A nanobody against a DUF952 domain-containing protein

The target is a DUF952 domain-containing protein from a Parvularculaceae bacterium: MTAIYKILSLADWRGALESGLVPPADIDRRDGFIHLSAEDQVLETARLHFAGREDLVAAEFCAEDFGDHLKWEASRGGALFPHLFAELRADKATLARRLVAADGGFEFGGDVE

Starting nanobody, numbered sequentially along the chain: QVQLQESGGGLVQAGSSLRLACAATGSTFSDYTMGWYRQAPGKQRGMVAIITPSGTTHYADSVKGRFTISRDNAKNTVYLQMNSLKPEDTATYYCHALNLVRSVSASEPYGYWGQGTQVTVSS

In silico complex, binder last:
């Protein structure tokens, strides 16, 4: 099982649990696919694109659950990032964790339900 | 609230070409990521080709160099040009639309499927 993550606000995560669907971020809307991060990418993504936020959650998913809708494509720095060409259902999440500010960036915090 | 209608399928000989079309209704087509997927008997539905709003394309390894996805935003239509068809390409081909630009309605899906069109390639 390969863990991949969606960074979103706690409010959006709670809304997704109610609706069943993770809402796309602005970049997802612009690019036409849902941007996700690998485990070793998620904290740097948060630091680079979500600086100063105190309301963030990293929702964890299993890459293998998405089949051919998930493509690993070169992006920032030439590294491969997971891109999802389908809707992201909240009930596919294995867990969700807070992202908390630490040392000019982020670290994983406690679980959220 | 996207409706998709595929057309262009049929029975052809190996080595022939076919062009599939998928017409979309009900919203702003230029914002969609469009795709073609196929399902052969006894297999899972698999990706064939994807085209994003910016025109970036993705292909399954098995069809690279033979199939071309394209879109005509003025006609709200995505196409799949299939050249050098092989018996292994026999499947039901489905159009898929991913509309991530729509806002707000928590209950409506972001992804939509057509009903499929049959492509049969005889040797």
């Amino acid at each position: 099982m390969t863990a991949i993550y969606k960074i979103l606000s706690l409010a959006d995560w709670r809304g997704a649990l109610e609706s069943g669907l993770v809402p796309p971020a602005d970049i997802d809307r612009r690019d036409g696919f849902i941007h996700l991060s690998a485990e070793d990418q998620v904290l740097e993504t948060a630091r680079l694109h979500f600086a100063g936020r105190e309301d963030l959650v990293a929702a964890e998913f299993c890459a293998e659950d998405f089949g051919d809708h998930l493509k690993w494509e070169a992006s920032r720095g030439g590294a491969l990032f997971p891109h999802l060409f389908a809707e992201l259902r909240a009930d596919k999440a294995t867990l969700a964790r807070r992202l908390v500010a630490a040392d000019g960036g982020f670290e994983f915090g406690g679980d959220v339900e | 609230q996207v409706q998709l209608q595929e057309s262009g399928g049929g029975l052809v000989q190996a080595g022939s070409s076919l062009r599939l079309a998928c017409a979309a209704t009900g919203s702003t087509f230029s914002d969609y990521t469009m795709g073609w997927y196929r399902q052969a008997p006894g297999k899972q539905r698999g990706m064939v080709a994807i085209i994003t709003p910016s025109g970036t394309t993705h292909y399954a390894d098995s069809v690279k160099g033979r199939f071309t996805i394209s879109r005509d935003n003025a006609k709200n239509t995505v196409y799949l040009q299939m050249n050098s068809l092989k018996p292994e390409d026999t499947a039901t081909y489905y159009c898929h639309a991913l509309n991530l630009v729509r806002s707000v309605s928590a209950s409506e899906p972001y992804g939509y499927w057509g009903q499929g069109t049959q492509v049969t390639v005889s040797s």

All structures and binding outcomes here are computed predictions, not measurements.

1. The first mutant makes two CDR3 changes, L100R and A106L. Binder L100 lies against target P24, D28, G32, F33 and I34, with a backbone hydrogen bond to R29, while binder A106 touches target S19. The mutant scores far below the starting design and has no reliable bound arrangement. A long, charged arginine probably suits leucine's largely nonpolar site poorly, though the added bulk at 106 may also hurt.

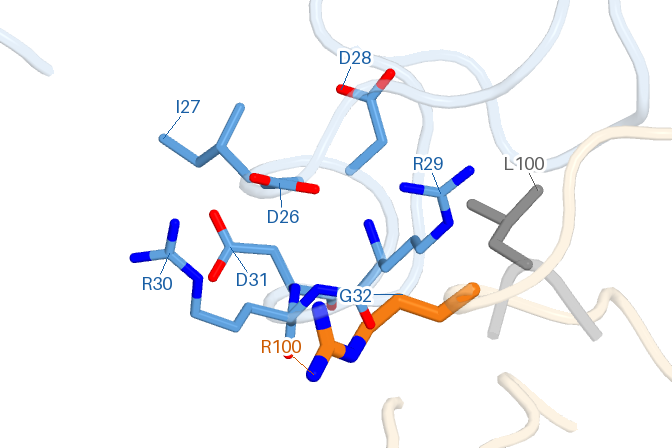
L100R overlaid on the earlier pose near target D28, R29 and G32, with the old side chain gray, the new one orange and target residues blue. These views use one predicted model apiece and draw its polar contacts as dashes; the text counts only contacts that most of the models share.

2. Next come L98R and E108G, also in CDR3. The leucine rests on target F85 and A86, and the glutamate only grazes target L21. Computed binding goes down sharply, and the nanobody's placement becomes uncertain. Putting a charge against the F85 ring is a plausible cost, as is loosening the loop with glycine.

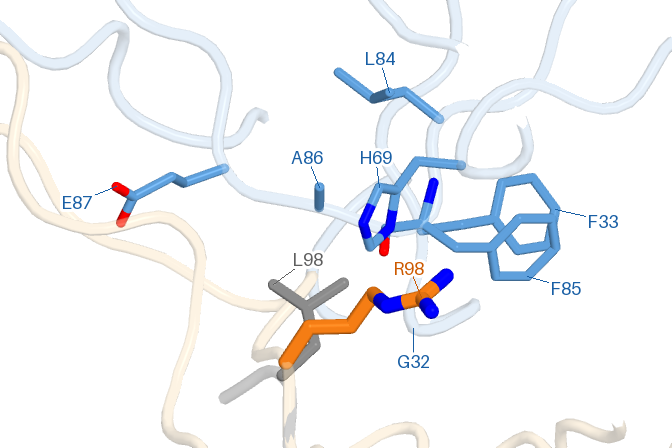
L98R overlaid on the earlier pose near target F33, F85 and A86.

3. P53G replaces the CDR2 proline that touches target G32, and L100F replaces the leucine beside target P24, F33 and I34. The pair is strongly disfavored by the calculation, with no trustworthy complex to inspect. Phenylalanine keeps the hydrophobic character, so its size and flat shape may be the trouble. Glycine could also make CDR2 too flexible.

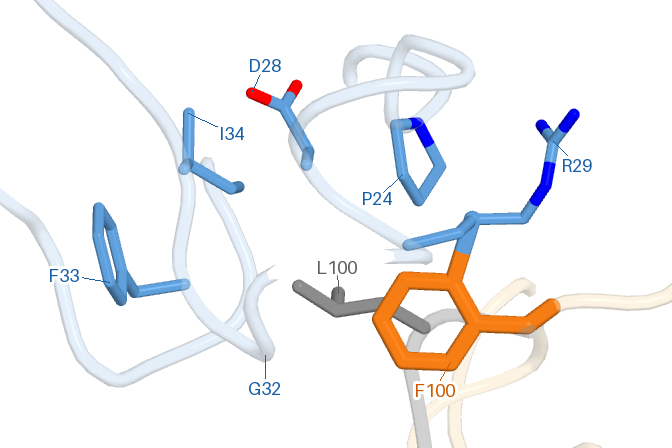
L100F with target P24, G32, F33 and I34.

4. This mutant combines T33S in CDR1 with P109T in CDR3. Binder T33 hydrogen-bonds to the backbone of target G32, and binder P109 brushes target L21 and E87. It is inferior to the starting design by the score. Serine keeps the hydrogen bond and threonine still skims E87, so the contacts explain little. Losing a methyl group or proline's rigidity might matter.

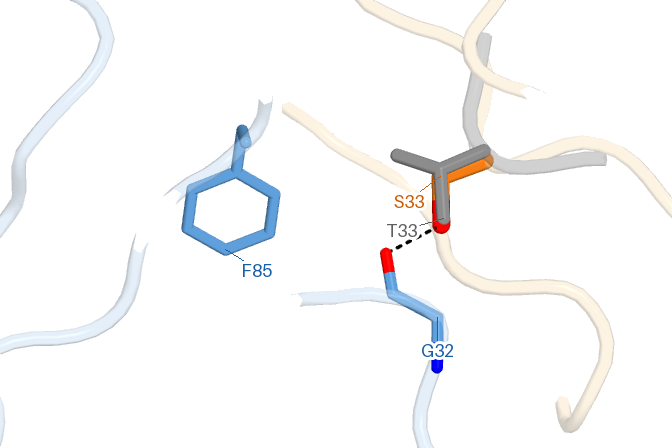
T33S with target G32 and F85.

5. T52V alters a CDR2 threonine in faint contact with target D31 and F85, and L100D alters the leucine nestled against target residues 32 to 34. The result scores far below the starting design, without a dependable binding mode. Aspartate would bring a negative charge close to target D28 and give up nonpolar contact, making it the likelier culprit.

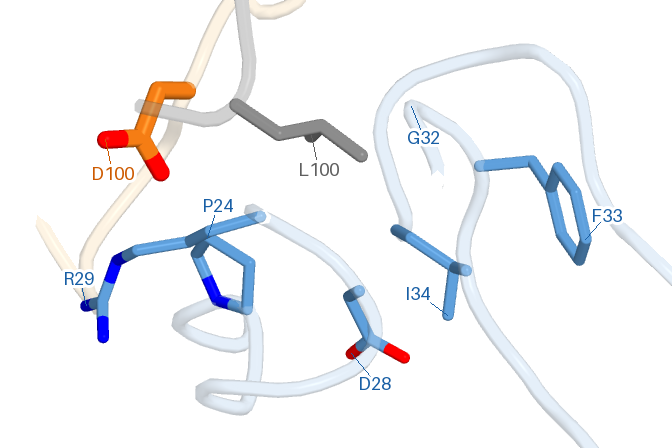
L100D overlaid on the earlier pose near target P24, D28 and F33.

6. L98I and L100M exchange both CDR3 leucines, the first lying on target F85 and A86, the second around target P24 and F33. Computed binding falls steeply, and no convincing complex emerges. Both replacements are hydrophobic and close to leucine in size, which suggests that exact shape matters at one or both sites.

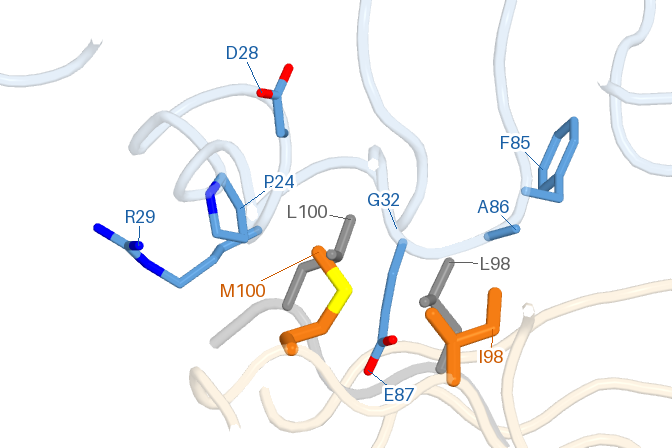
L100M and L98I with target P24, G32, F85 and A86.

7. Here P53H accompanies L100I. The proline contacts target G32, and the leucine reaches target P24, D28, R29 and residues 32 to 34. The calculation disfavors this mutant. Binder H53 hydrogen-bonds to the backbone of target R29 and R30 and touches D31. Binder I100 keeps target P24, D28, G32 and F33 but loses I34 and the backbone bond to R29. Isoleucine branches nearer the backbone and may fill the site less well, a loss the histidine's new bonds apparently do not repay.

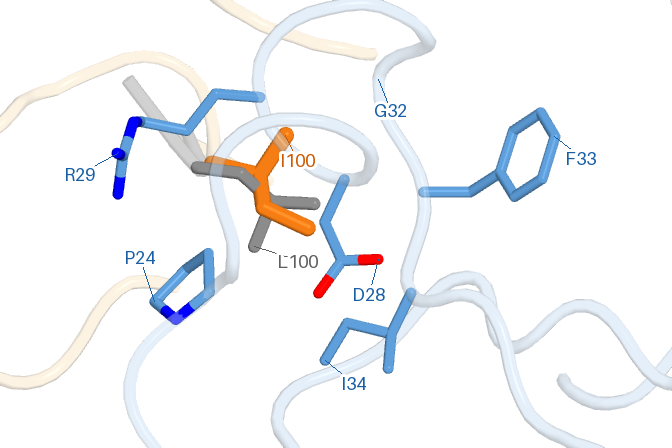
L100I with target P24, R29, F33 and I34.

8. L98R is now paired with L100N, changing the leucines that cover target F85 and A86 on one side and P24, F33 and I34 on the other. By the score it is far inferior to the starting design, and its position on the target is unresolved. Polar groups at both sites would probably shed water without finding good partners in return.

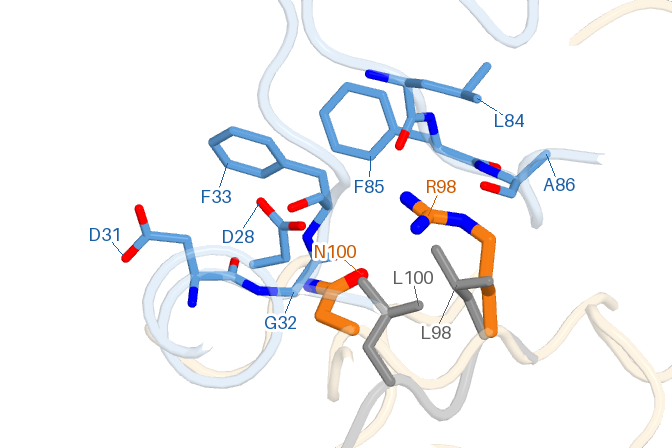
L100N and L98R overlaid on the earlier pose near target G32, F33 and F85.

9. P53L and L100F enlarge two binder residues that both touch target G32. This mutant scores well below the starting design, and the model cannot place it reliably. L100F has now fared badly with either a smaller or a larger residue at 53, which points toward the phenylalanine, although losing proline is also common to both mutants.

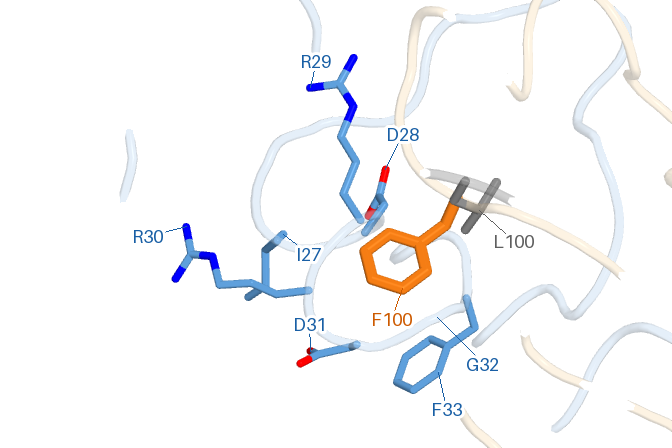
L100F overlaid on the earlier pose near target D28, R29, G32 and F33.

10. R102V and G111R both fall in CDR3. The original arginine only brushes target R29, while the glycine backbone hydrogen-bonds to target E87. Computed binding goes up, and this mutant becomes the current lead. Binder R111 forms a salt bridge with target E87, hydrogen-bonds to H69 and rests on A86, while binder V102 makes no lasting contact. Binder T52 gains contact with target D31, and binder Y110 loses its backbone bond to E87. The gain could come from the new contacts at 111, from removing a positive charge near target R29, or both.

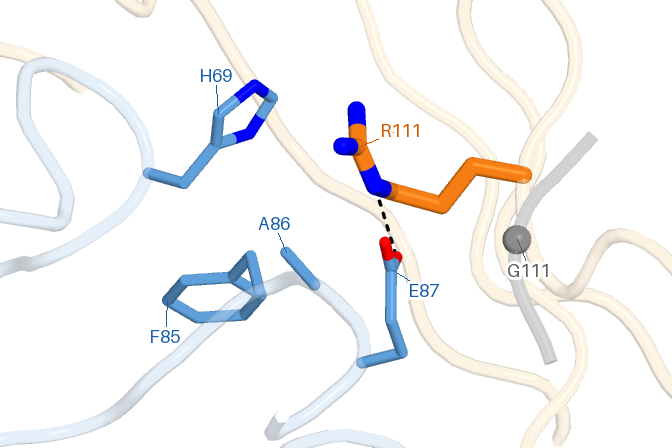
G111R with target H69, A86 and E87.

11. On that background come P109S and R111A. The proline has no persistent target contact, and the arginine engages target H69, A86 and E87. The mutant scores above the current lead and replaces it, carrying V102, S109 and A111 forward. Binder S109 hydrogen-bonds to target E87, and binder A111 sits against E87 and bonds to it through its backbone. Binder M47 takes over contact with target D68 from binder Y37 and R45, and binder L100 settles against target R29. The salt bridge at 111 is thus dispensable here, perhaps because small residues let the loop lie close around the glutamate.

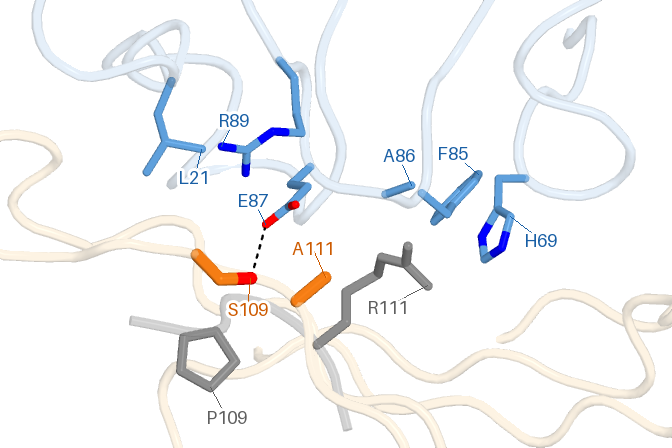
R111A and P109S with target H69, A86, E87 and R89.

12. L98S and V101L change the binder's contacts with target F85 and A86 and with target R29, respectively. The calculation strongly disfavors them relative to the current lead and gives no credible bound structure. Serine is probably too small and polar to cover F85, but the longer side chain at 101 may share the blame.

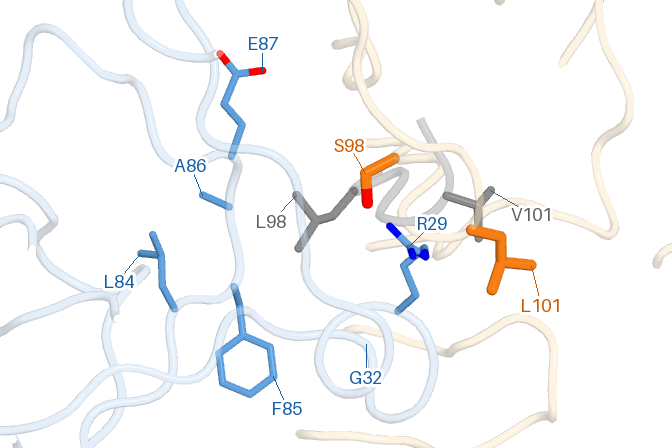
L98S and V101L with target R29, F85 and A86.

13. The next pair is L100Y and Y110N. Binder L100 now contacts target P24, R29 and residues 32 to 34. Binder Y110 lies against target L21, P24, I34 and E87, hydrogen-bonds to the backbone of V22 and L88, and bonds to E87 through its own backbone. Computed binding drops heavily, leaving no well-defined complex. A ring may again crowd position 100, while asparagine seems too short to span the tyrosine's site.

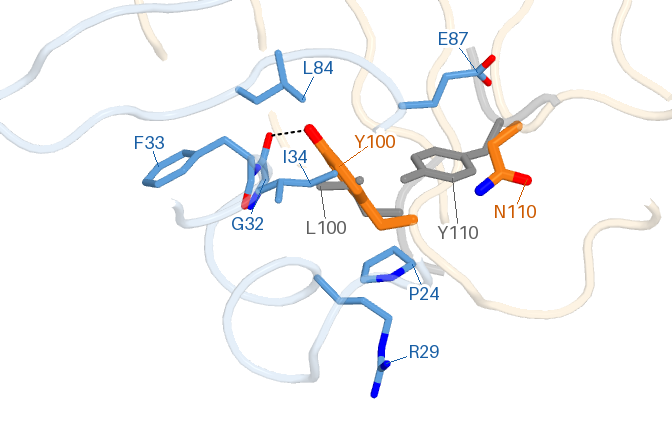
L100Y and Y110N with target P24, F33, I34 and E87.

14. H58N changes a CDR2 histidine that hydrogen-bonds to target E73 and leans on F85, while S109D changes the serine bonded to target E87. This mutant is far inferior to the current lead by the score. Binder N58 touches target K71 and F85 but misses E73, and binder D109 merely grazes target L21. Binder V102, V104 and E108 also lose their holds on target P24, P23 and R89, respectively. Repulsion between the aspartate and E87 may help displace CDR3.

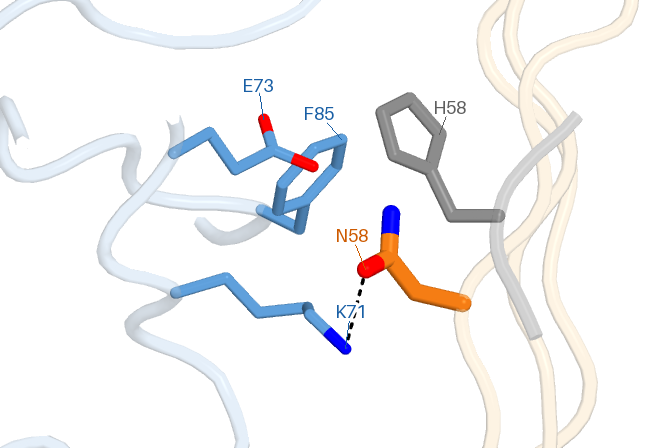
H58N with target K71, E73 and F85.

15. V101L is tried with Y110T. The valine touches target R29, and the tyrosine stretches between target L21, P24, I34 and E87. The mutant scores far below the current lead. Binder L101 still meets R29, whereas binder T110 keeps only a hydrogen bond to E87. CDR2 gains some contacts, but binder L100 lets go of target R29 and binder V104 of target P23. Losing the aromatic ring and its far-reaching hydroxyl is the most likely explanation.

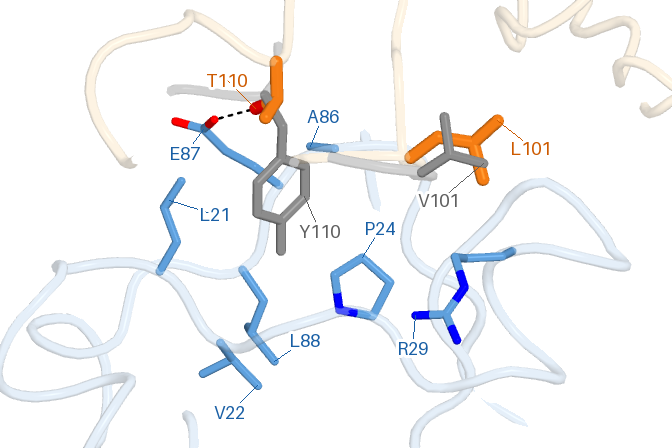
Y110T and V101L with target L21, V22, R29 and E87.

16. L98Y and Y110V replace the leucine on target F85 and A86 and the tyrosine beside target L21 and P24. They are heavily disfavored by the calculation, and the bound orientation is uncertain. Tyrosine may be too large at 98, and valine cannot reproduce the reach or side-chain hydrogen bonds of binder Y110.

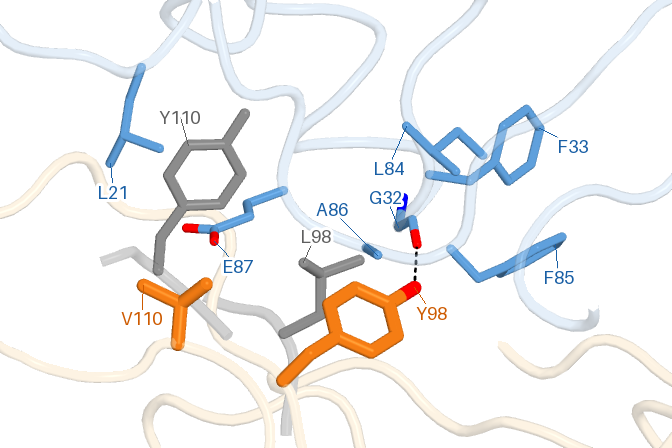
Y110V and L98Y with target L21, F85, A86 and E87.

17. L100I returns with S109N, altering the leucine between target P24, R29 and I34 and the serine that bonds to target E87. Computed binding goes far down from the current lead. Binder I100 picks up target D28 but loses R29 and, as before, I34. Binder N109 has no stable contact, and binder M47 and V101 release target D68 and R29. Both a poorer fit at 100 and the missing serine bond probably contribute.

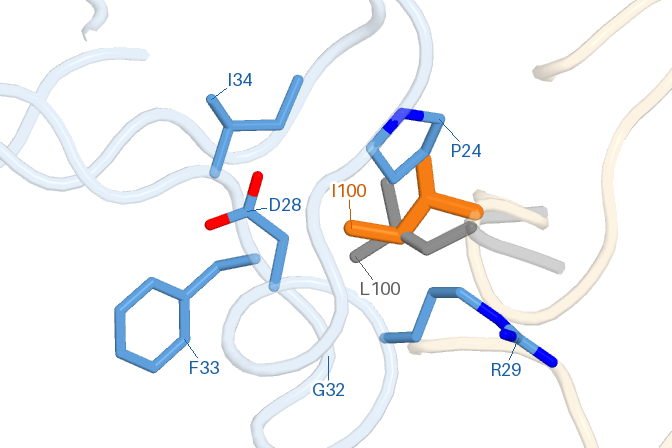
L100I with target P24, D28, R29 and I34.

18. H58N and S109N replace the histidine at target E73 and F85 and the serine at target E87. The mutant scores far below the current lead. Binder N58 bonds to E73 this time but leaves F85, and binder N109 only skims target E87 and R89. Binder V102 and E108 again lose target P24 and R89. Since asparagine is neutral, charge repulsion cannot be the whole story at 109. Serine's compact hydroxyl may simply fit better, though the histidine's loss could also be responsible.

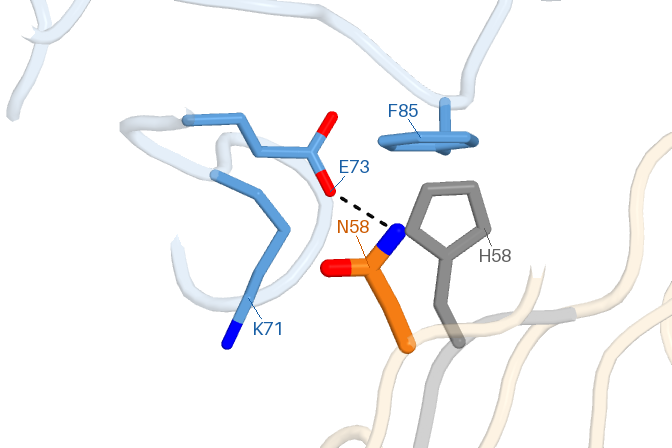
H58N with target K71, E73 and F85.

The best design overall is mutant 11, which differs from the start by R102V, P109S and G111A and scores far above it, with a confidently predicted interface: QVQLQESGGGLVQAGSSLRLACAATGSTFSDYTMGWYRQAPGKQRGMVAIITPSGTTHYADSVKGRFTISRDNAKNTVYLQMNSLKPEDTATYYCHALNLVVSVSASESYAYWGQGTQVTVSS

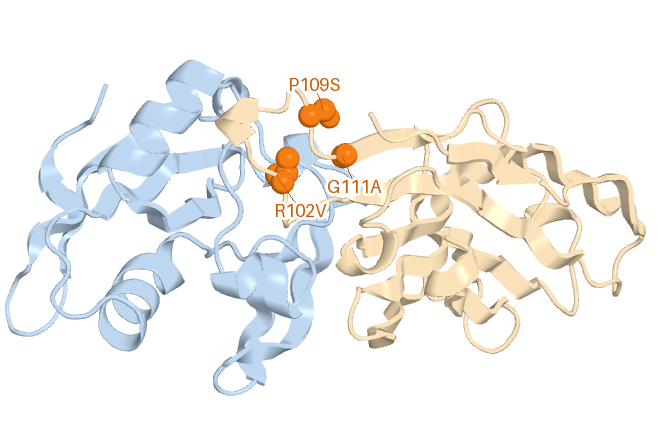
The whole final complex, with the target pale blue, the binder pale orange and side chains that differ from the start as orange spheres.

The predictions favor a binder that grips this target mainly with well-fitted nonpolar and aromatic CDR3 side chains. They favor leucine at 100 against target P24, R29 and residues 32 to 34, leucine at 98 over target F85 and A86, and tyrosine at 110 to cover target L21, P24 and I34 while bonding to the target backbone. Around target E87, the preferred combination is a small hydrogen-bond donor, serine, at 109 and alanine at 111, with valine at 102 further along the loop near target P24. In support, binder H58 bridges target E73 and F85, binder T33 bonds to target G32, and framework residues Y37, M47 and W113 cover target D68 and H69.

The calculations argue against charged, polar or aromatic residues at 98 and 100, and even against close relatives of leucine there. They also disfavor shortening Y110, replacing H58 with asparagine, or putting aspartate or asparagine at 109. Every mutant carries two changes, so these preferences are inferred from patterns, most firmly at position 100.